Engineer: What surface does this nanobody cover on its target, a thioesterase domain-containing protein from Penicillium?

Target sequence: MMNSLLQGYRPTFKPHPLGREAESLLLLSPAQQMCYYNGKLFGGYIALLMDRIIADCCKPAVTAYLNTSYLQSVPPTAPILLRAWPDRVEGRKIFLKGSLQIPGKASQDWIEAVKTEALFIGPKDPE

Starting nanobody: QVQLQESGGGLVQPGGSLRLSCAASGRTGNIILYSWFRQAPGKEREFVAVARVANGETFYADSVQGRFTVSRDDAKNTVYLQMNSLKPEDTAVYYCAIKKELPPHTGKEYWGQGTQVTVSS

Here is the predicted structure of the unmutated complex.
């Protein structure tokens, strides 16, 4: 069953010395444009997106924690650039970083509106 | 370090078509996004379209979906915006932008100077 919360989520990958990096560009459909506060994408939904892009760097590892910083509000209609990459690996512990970027207003660069530092735990035994 | 040159703007009647071009020159490695934005007088700049280099995906603002198409010629580092069924509310200065990936996992955008599109009777 396809999850409508992830409509349009299509990650691509590139090699990283510690595994792989993931990237997806997303423009939310009206049904995905969840706002708890007017004009600002719901923070819980943002956390869902961050967990998903980070997990795609390290499947089948499971989430131990996501430390998500909401640096700027995300307009629900903005294109969203999701990126994730491994930071370090210590046995089964996989430390990762994630980024959500949106276009800047005044002139400029895509800005990092959200960042995440995460720990995922790999399986005890290889499959 | 990258220069962008837009072209193809002009005056057109409602319902007409225009094709904008944006050629990138200079240090064009590691481009990850090609984007179009527009700014009408007295309004903030707004997103129009984006093309993702890694997989060719394109996305459009709701206001132009179905009428505008972005395409690329990677050999020429050029992005195009085909604008069909133009309306007076599409009148704006159109800006091309690229985003390059820079270590460590950041990016830098480069912008063109803009090209005027005017849709009026």
């Amino acid at each position: 069953m396809m999850n409508s919360l992830l409509q349009g989520y299509r990650p691509t990958f590139k090699p990283h010395p510690l595994g792989r990096e993931a990237e997806s560009l997303l423009l939310l459909s009206p049904a995905q444009q969840m706002c708890y506060y007017n004009g600002k994408l719901f923070g819980g939904y943002i956390a869902l997106l961050m967990d998903r892009i980070i997990a795609d760097c390290c499947k089948p590892a499971v989430t131990a924690y996501l430390n998500t910083s909401y640096l700027q509000s995300v307009p629900p209609t903005a294109p969203i650039l999701l990126r994730a990459w491994p930071d370090r690996v210590e046995g089964r512990k996989i430390f990762l970083k994630g980024s959500l970027q949106i276009p800047g207003k005044a002139s400029q660069d895509w800005i990092e509106a959200v960042k995440t530092e995460a720990l995922f735990i790999g399986p005890k035994d290889p499959e | 370090q990258v220069q962008l040159q837009e072209s193809g703007g002009g005056l057109v009647q409602p319902g007409g078509s225009l094709r904008l071009s944006c050629a990138a020159s200079g240090r064009t490695g590691n481009i990850i996004l090609y984007s179009w934005f527009r700014q009408a007088p007295g309004k903030e700049r707004e997103f129009v379209a984006v093309a993702r280099v890694a997989n060719g995906e394109t996305f459009y603002a709701d206001s132009v979906q179905g009428r505008f198409t972005v395409s690329r010629d990677d050999a020429k580092n050029t992005v195009y915006l085909q604008m069909n069924s133009l309306k007076p509310e599409d009148t704006a200065v159109y800006y091309c932008a690229i985003k390059k990936e820079l270590p460590p996992h950041t990016g830098k955008e480069y912008w063109g100077q803009g090209t005027q599109v005017t849709v009026s009777s």

Analyst: It covers strands and neighbouring loops, where target Leu25, Leu81, Trp85 and Trp110 offer nonpolar surface among charged residues such as Glu21, Glu23 and Arg83. Numbering runs sequentially along each chain, without an antibody scheme. Every structure and outcome here comes from a computer prediction, and nothing is measured in a lab. Each mutant is built on, and compared with, the incumbent, the best design so far.

Engineer: How does the binder fare with p.Leu33Pro in CDR1 and p.Phe59Tyr in CDR2?

Analyst: It scores far below the starting design, with no reliable docking. In the incumbent, binder Leu33 lies against target Trp110, and binder Phe59 against target Leu25 and Leu27. Proline may distort the loop, or tyrosine's hydroxyl may suit the leucines poorly; the pair leaves this unresolved.

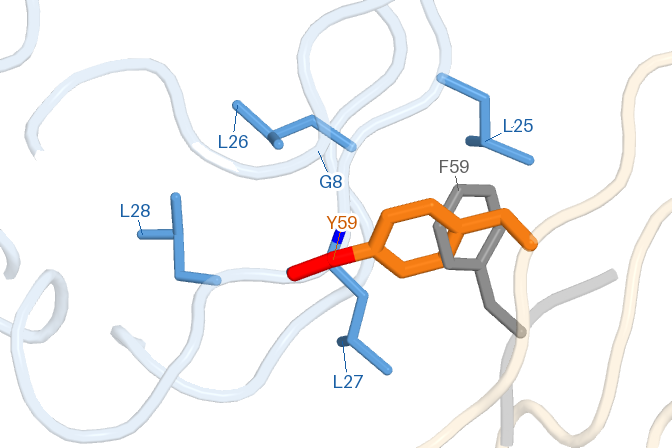
The binder's p.Phe59Tyr is shown near target Leu25, Leu26 and Leu27, with the old side chain gray, the new one orange and target residues blue. Here and below, any dashes link polar atoms that lie close in one sampled model; some don't hold up in repeat predictions, and the text doesn't count them.

Engineer: What about p.Thr106Gly in CDR3?

Analyst: Predicted binding is stronger, making this the incumbent. The threonine has no consistent target contact, and glycine only grazes target Arg83. However, the backbone of binder His105 gains a hydrogen bond to that arginine, and binder Glu44 reaches target Lys105. Glycine's flexibility may let the loop settle closer.

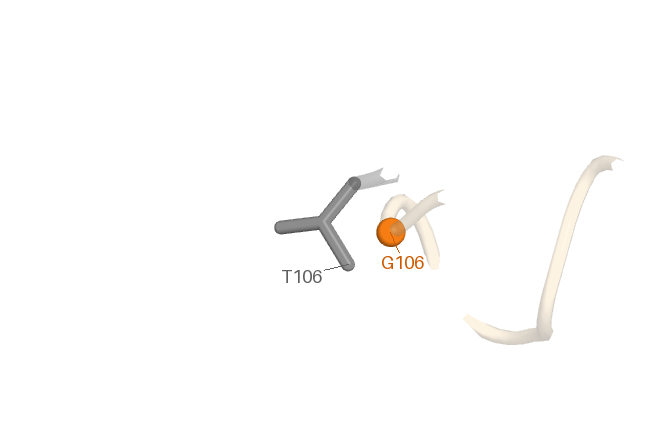
The binder's p.Thr106Gly is shown, with no target residue close enough to draw.

Engineer: And p.Arg52Asn and p.Ala54Leu in CDR2, with p.Lys99Ser and p.Glu109His in CDR3?

Analyst: That mutant ranks far worse, and its placement is uncertain. The incumbent's Arg52 forms a salt bridge with target Glu23 and, like its Ala54, touches target Thr12. Its Lys99 hydrogen-bonds to target Gln101, and both Lys99 and Glu109 lean on target Trp110. With so much disturbed, no single edit can be blamed.

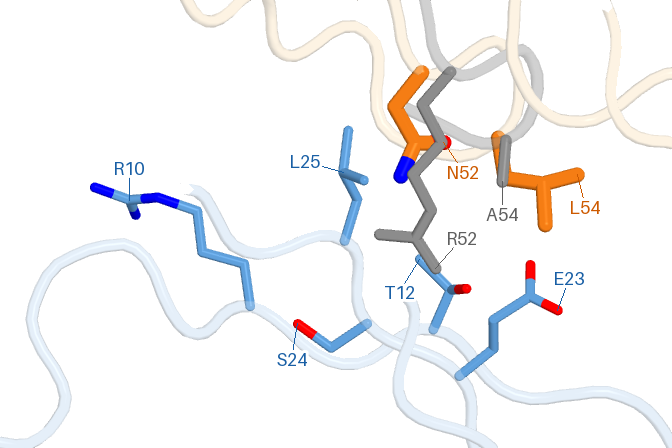
Binder edits p.Arg52Asn and p.Ala54Leu appear near target Thr12, Glu23 and Leu25.

Engineer: What comes of p.Glu57Gln in CDR2 plus p.His105Gly in CDR3?

Analyst: The mutant is predicted to bind more weakly. Neutral glutamine gives up the salt bridge to target Arg10, while glycine loses histidine's hydrogen bond to target Glu21 and its packing on target Trp85. Either loss could outweigh the contacts gained elsewhere.

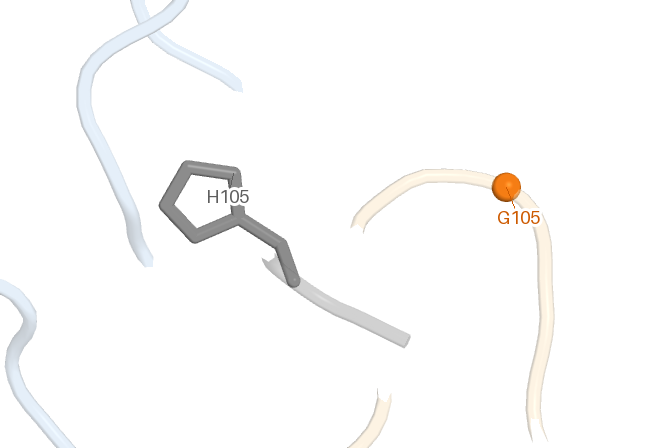
The binder's p.His105Gly is shown with the old binder overlaid on the new pose and no target residue near enough to draw.

Engineer: How about p.Arg52Thr with p.Phe59Trp, both in CDR2?

Analyst: This scores far below the incumbent and yields no dependable complex. Threonine is probably too short to reach target Glu23 as arginine does, and tryptophan may crowd target Leu25, Leu26 and Leu27, where phenylalanine rests. Their effects cannot be separated.

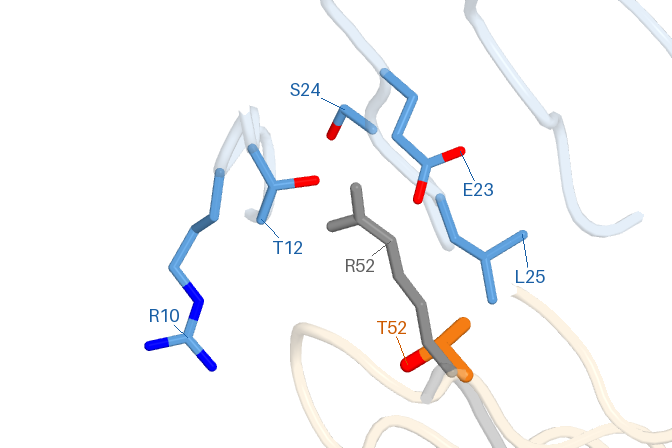
The binder's p.Arg52Thr sits near target Thr12, Glu23 and Leu25.

Engineer: Suppose all three CDRs change, with p.Leu33Phe, p.Arg52Tyr, p.Phe59Glu and p.Glu109Tyr?

Analyst: Predicted binding is much weaker, without a trustworthy pose. The edits remove the positive partner of target Glu23, offer a charge to the leucine patch, and put bulky rings at positions that touch target Trp110. Any of these could contribute.

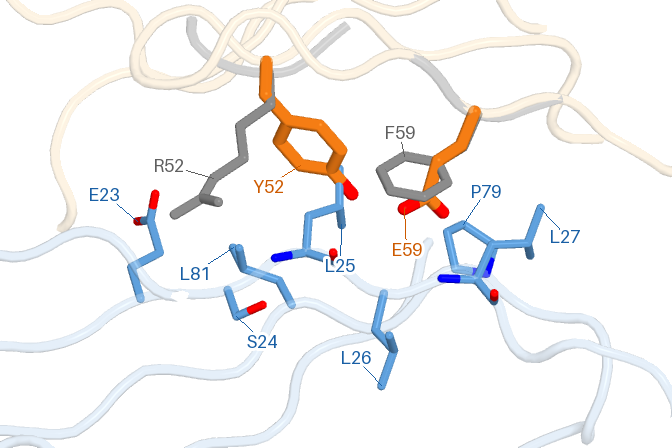
Binder edits p.Arg52Tyr and p.Phe59Glu are overlaid on the incumbent's pose near target Glu23, Leu25 and Leu27.

Engineer: What happens with p.Arg52His and p.Asn55Asp in CDR2, alongside p.Pro104Ser and p.His105Ser in CDR3?

Analyst: The mutant ranks better, and all four edits carry forward. Binder His52 gives up arginine's salt bridge and its reach to target Thr12, but hydrogen-bonds to target Glu23 and still touches target Leu25. Binder Asp55 only brushes target Thr12, where asparagine packs.

In CDR3, Ser104 replaces a proline with no lasting contact, hydrogen-bonding to target His16 and, through backbone, to target Glu21 and Trp85. Binder Ser105 loses histidine's side-chain contacts but keeps the backbone bond to target Arg83. A better-seated CDR3 is plausible, though the credit belongs to the set.

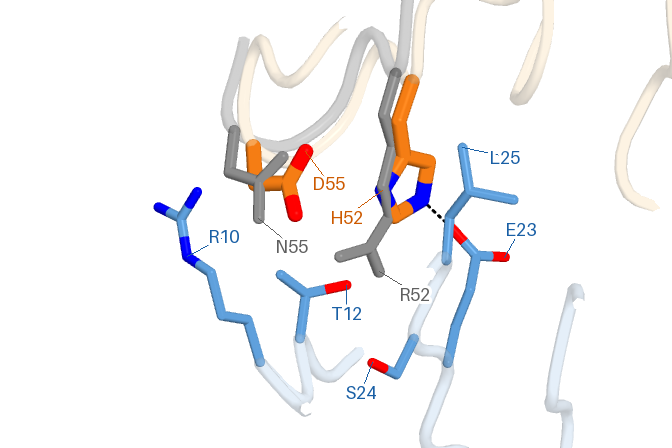
Binder edits p.Arg52His and p.Asn55Asp are shown near target Arg10, Thr12, Glu23 and Leu25.

Engineer: Where does p.Ser35Val in CDR1, paired with p.Phe59Trp, land?

Analyst: It ranks far worse, with no settled binding mode. The incumbent's Ser35 hydrogen-bonds to target Trp110, which valine's side chain cannot do. Tryptophan may again be too large for the leucine patch, but it is not isolated here either.

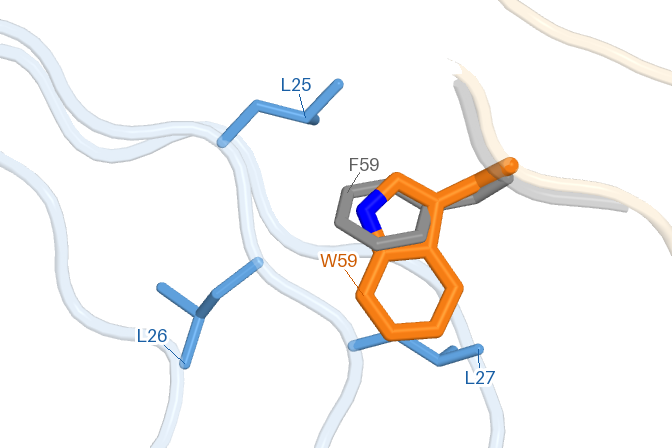
The binder's p.Phe59Trp is overlaid on the incumbent's pose beside target Leu25, Leu26 and Leu27.

Engineer: And p.Leu33Ile with p.Ser35Pro, both in CDR1?

Analyst: That pair is predicted to bind far more weakly, and the model cannot place it convincingly. Both original residues touch target Trp110. Isoleucine branches closer to the backbone than leucine, while proline removes the hydroxyl and restricts the chain, so either might spoil the fit.

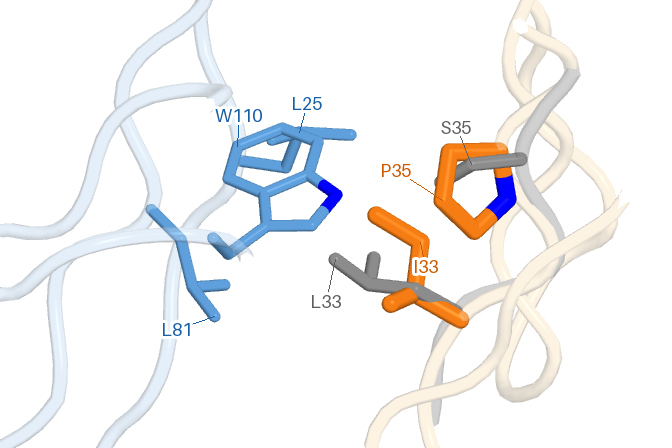
Binder edits p.Leu33Ile and p.Ser35Pro are overlaid on the incumbent's pose near target Leu25, Leu81 and Trp110.

Engineer: What does p.Ser105Gly do by itself in CDR3?

Analyst: It scores below the incumbent. The backbone bond to target Arg83 survives, but binder Ser104 loses target His16, binder Glu101 stops packing on target Lys14, and binder Ile32 leaves target Glu23. Despite a new bond from binder Arg45 to target Ala106, a second consecutive glycine may leave the loop too loose.

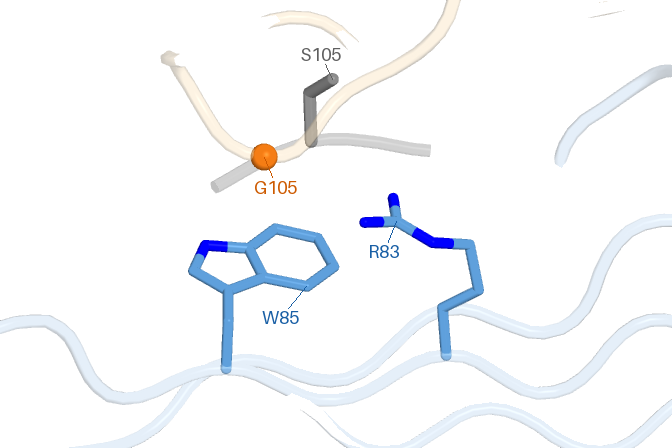
The binder's p.Ser105Gly appears beside target Arg83 and Trp85.

Engineer: How about p.His52Tyr in CDR2, with p.Ser104Phe, p.Ser105Glu and p.Gly106Thr in CDR3?

Analyst: Predicted binding is far weaker, and no credible pose emerges. In the incumbent, these positions hydrogen-bond to target residues including Glu23, His16, Arg83 and Gln101. Larger side chains may not fit, and the new glutamate could repel target Glu21, but the cause is not isolated.

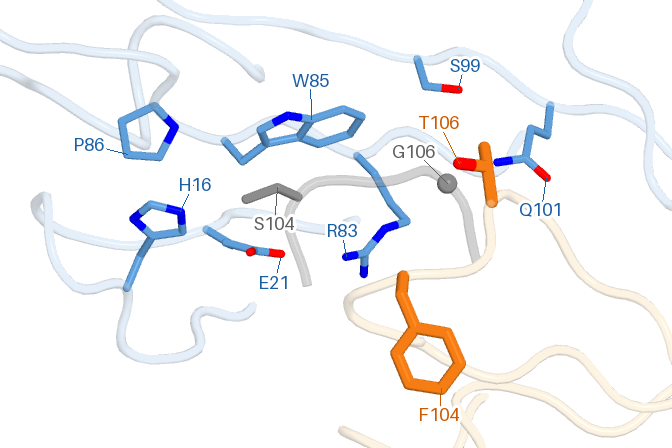
Binder edits p.Ser104Phe and p.Gly106Thr are overlaid on the incumbent's pose near target His16, Glu21, Arg83 and Trp85.

Engineer: What about p.Phe59Arg alone in CDR2?

Analyst: This ranks far worse, leaving the docking uncertain. Phenylalanine covers target Leu25, Leu26 and Leu27, which offer no side-chain partner for arginine's charge. As a lone edit, it is the clearest evidence that this position probably needs a nonpolar residue.

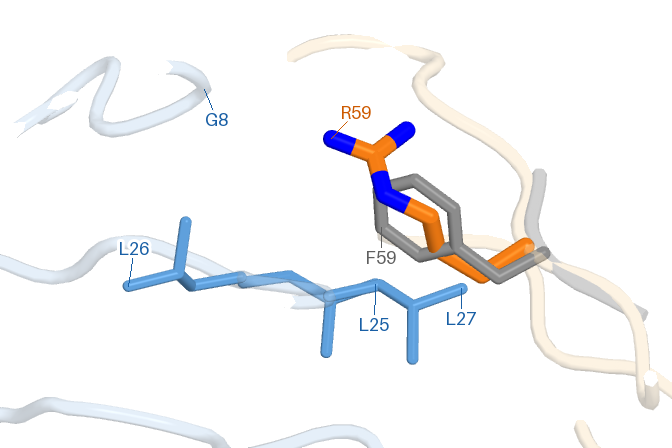
The binder's p.Phe59Arg is shown by target Leu25, Leu26 and Leu27.

Engineer: And p.Gly107Thr in CDR3?

Analyst: The mutant is predicted to bind more tightly and becomes the incumbent. Where glycine makes no stable contact, threonine rests on target Arg83 and hydrogen-bonds to target Gln101, a job suited to its methyl and hydroxyl groups. Binder Glu101 also packs on that arginine, and binder Ser105 engages target Glu21 and Trp85. These gains apparently outweigh hydrogen bonds lost by binder Ser35 and Ser104.

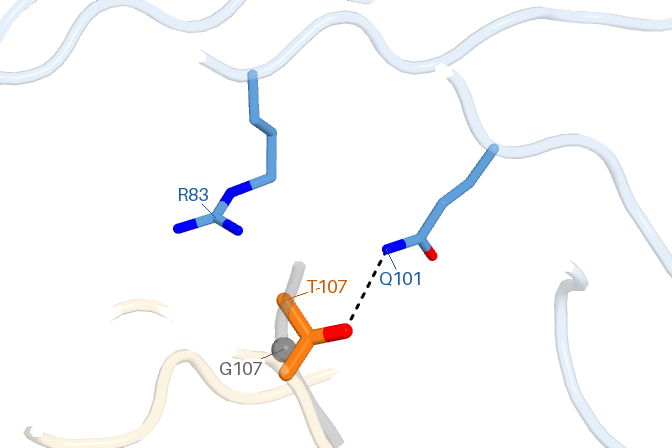
The binder's p.Gly107Thr is shown with target Arg83 and Gln101.

Engineer: How does p.Lys99Leu in CDR3 fare?

Analyst: It scores far below the incumbent, with no reliable complex. Lysine lies along target Leu81 and Trp110 and hydrogen-bonds to target Gln101. Leucine keeps the nonpolar character but removes both the hydrogen-bond donor and the positive charge, either of which might matter in this setting.

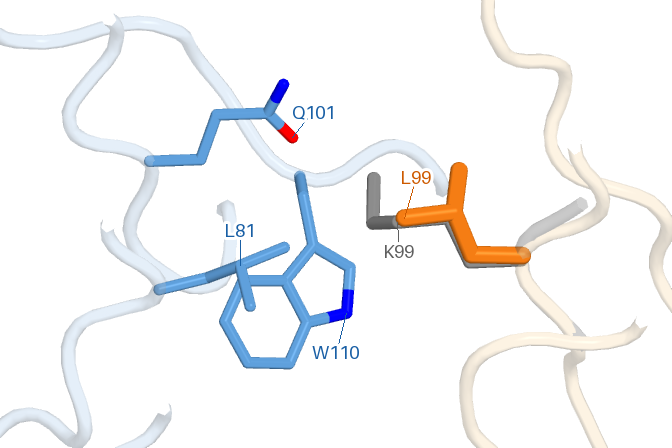
The binder's p.Lys99Leu is overlaid on the incumbent's pose near target Leu81, Gln101 and Trp110.

Engineer: What if p.Lys99Leu comes with p.Glu109Asn, also in CDR3?

Analyst: Predicted binding is stronger, and both edits join the incumbent. Binder Leu99 packs on target Trp110 without lysine's bond to target Gln101, so that bond looks dispensable. Binder Asn109 keeps glutamate's hydrogen bond to the target Trp110 backbone while removing a negative charge beside target Asp109. Binder Ser35 regains its bond, and binder Ile32 and Leu33 reach target Leu81 and Leu25, respectively.

One inference is that lysine offsets the neighbouring acids, so leucine works only once the glutamate is gone. The asparagine edit is never seen alone.

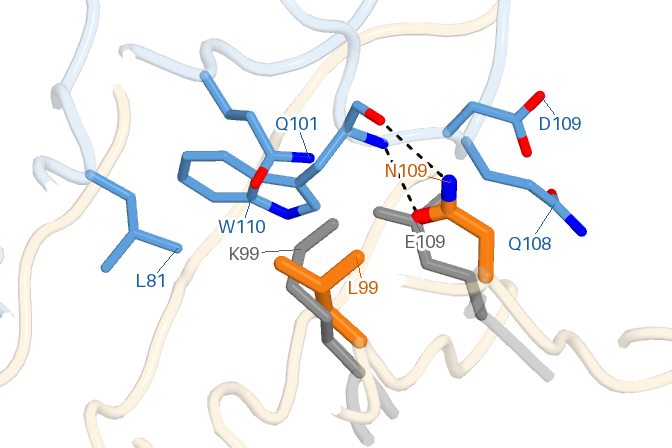
Binder edits p.Glu109Asn and p.Lys99Leu appear near target Gln101, Asp109 and Trp110.

Engineer: And p.Ser35Pro in CDR1 with p.Asn109Asp in CDR3?

Analyst: That mutant ranks far worse and lacks a convincing pose. Aspartate returns a negative charge beside target Asp109, now without the lysine, which fits that inference. But proline also removes serine's bond to target Trp110, so blame remains uncertain.

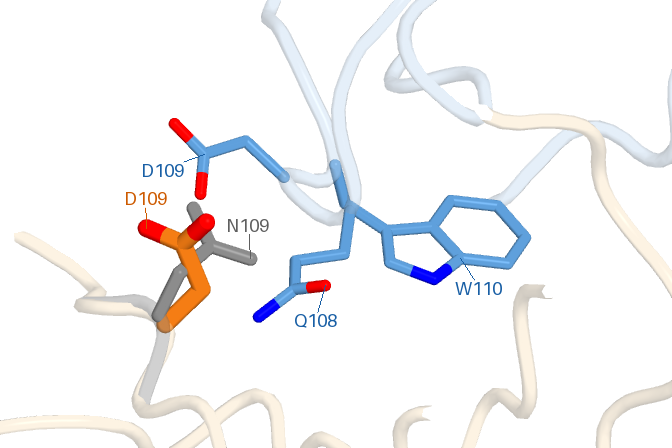
The binder's p.Asn109Asp is overlaid on the incumbent's pose near target Gln108, Asp109 and Trp110.

Engineer: What about p.Ser35Arg in CDR1 with p.Ser105Thr in CDR3?

Analyst: It is predicted to bind much more weakly, with no dependable placement. Arginine may be too large for serine's spot against target Trp110. Threonine keeps a hydroxyl for target Glu21, though its branching could disturb the fit by target Trp85. Neither effect is isolated.

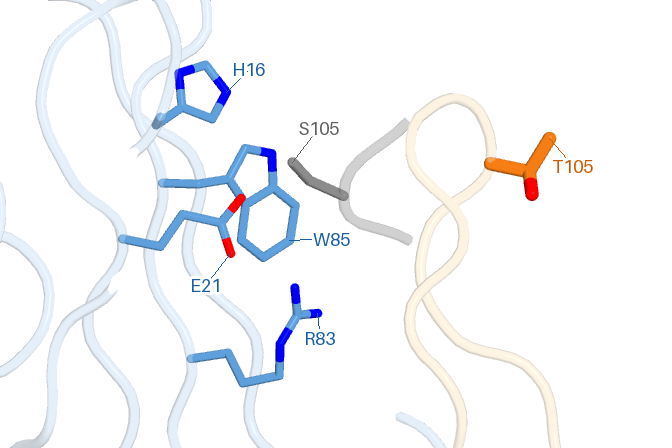
The binder's p.Ser105Thr is overlaid on the incumbent's pose near target Glu21, Arg83 and Trp85.

Engineer: Which design is best overall?

Analyst: It is the incumbent carrying p.Arg52His, p.Asn55Asp, p.Lys99Leu, p.Pro104Ser, p.His105Ser, p.Thr106Gly, p.Gly107Thr and p.Glu109Asn. It scores far above the start, with a confidently predicted interface.

Final nanobody: QVQLQESGGGLVQPGGSLRLSCAASGRTGNIILYSWFRQAPGKEREFVAVAHVADGETFYADSVQGRFTVSRDDAKNTVYLQMNSLKPEDTAVYYCAILKELPSSGTKNYWGQGTQVTVSS

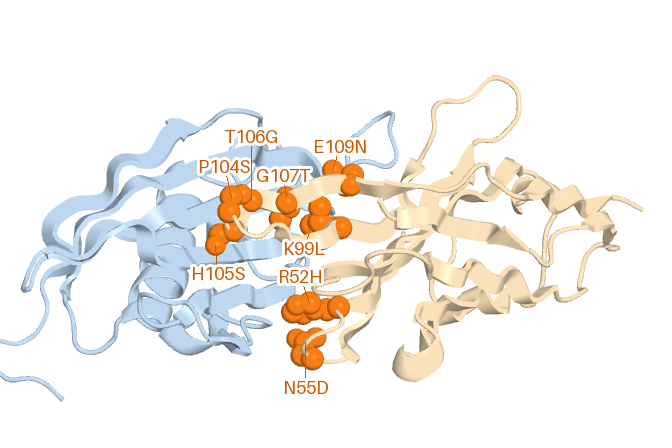
The final complex shows the target in pale blue, the binder in pale orange and side chains that differ from the start as orange spheres.

Engineer: So what does this target want from a binder?

Analyst: The predictions favor nonpolar cover for its hydrophobic patches: binder Phe59 on target Leu25, Leu26 and Leu27, binder Leu33 and Val50 between target Leu25 and Trp110, and framework Phe37 and Phe47 by target Pro103. Target Trp110 also takes a hydrogen bond from the binder's small Ser35 and packing from its Leu99, provided the leucine comes with neutral Asn109.

Polar partners complete the interface. Binder His52 meets target Glu23, binder Glu57 pairs with target Arg10, and binder Glu101 with target Lys14 and Arg83. In CDR3, flexible Gly106 between the small hydroxyl-bearing Ser105 and Thr107 appears to suit target Glu21, Arg83, Trp85 and Gln101.

The predictions disfavor arginine at binder position 59, glycine at 105, and an acid at 109 once Lys99 is gone. Proline or extra bulk at binder positions 33 and 35 also looks risky, though that evidence comes only from combined edits.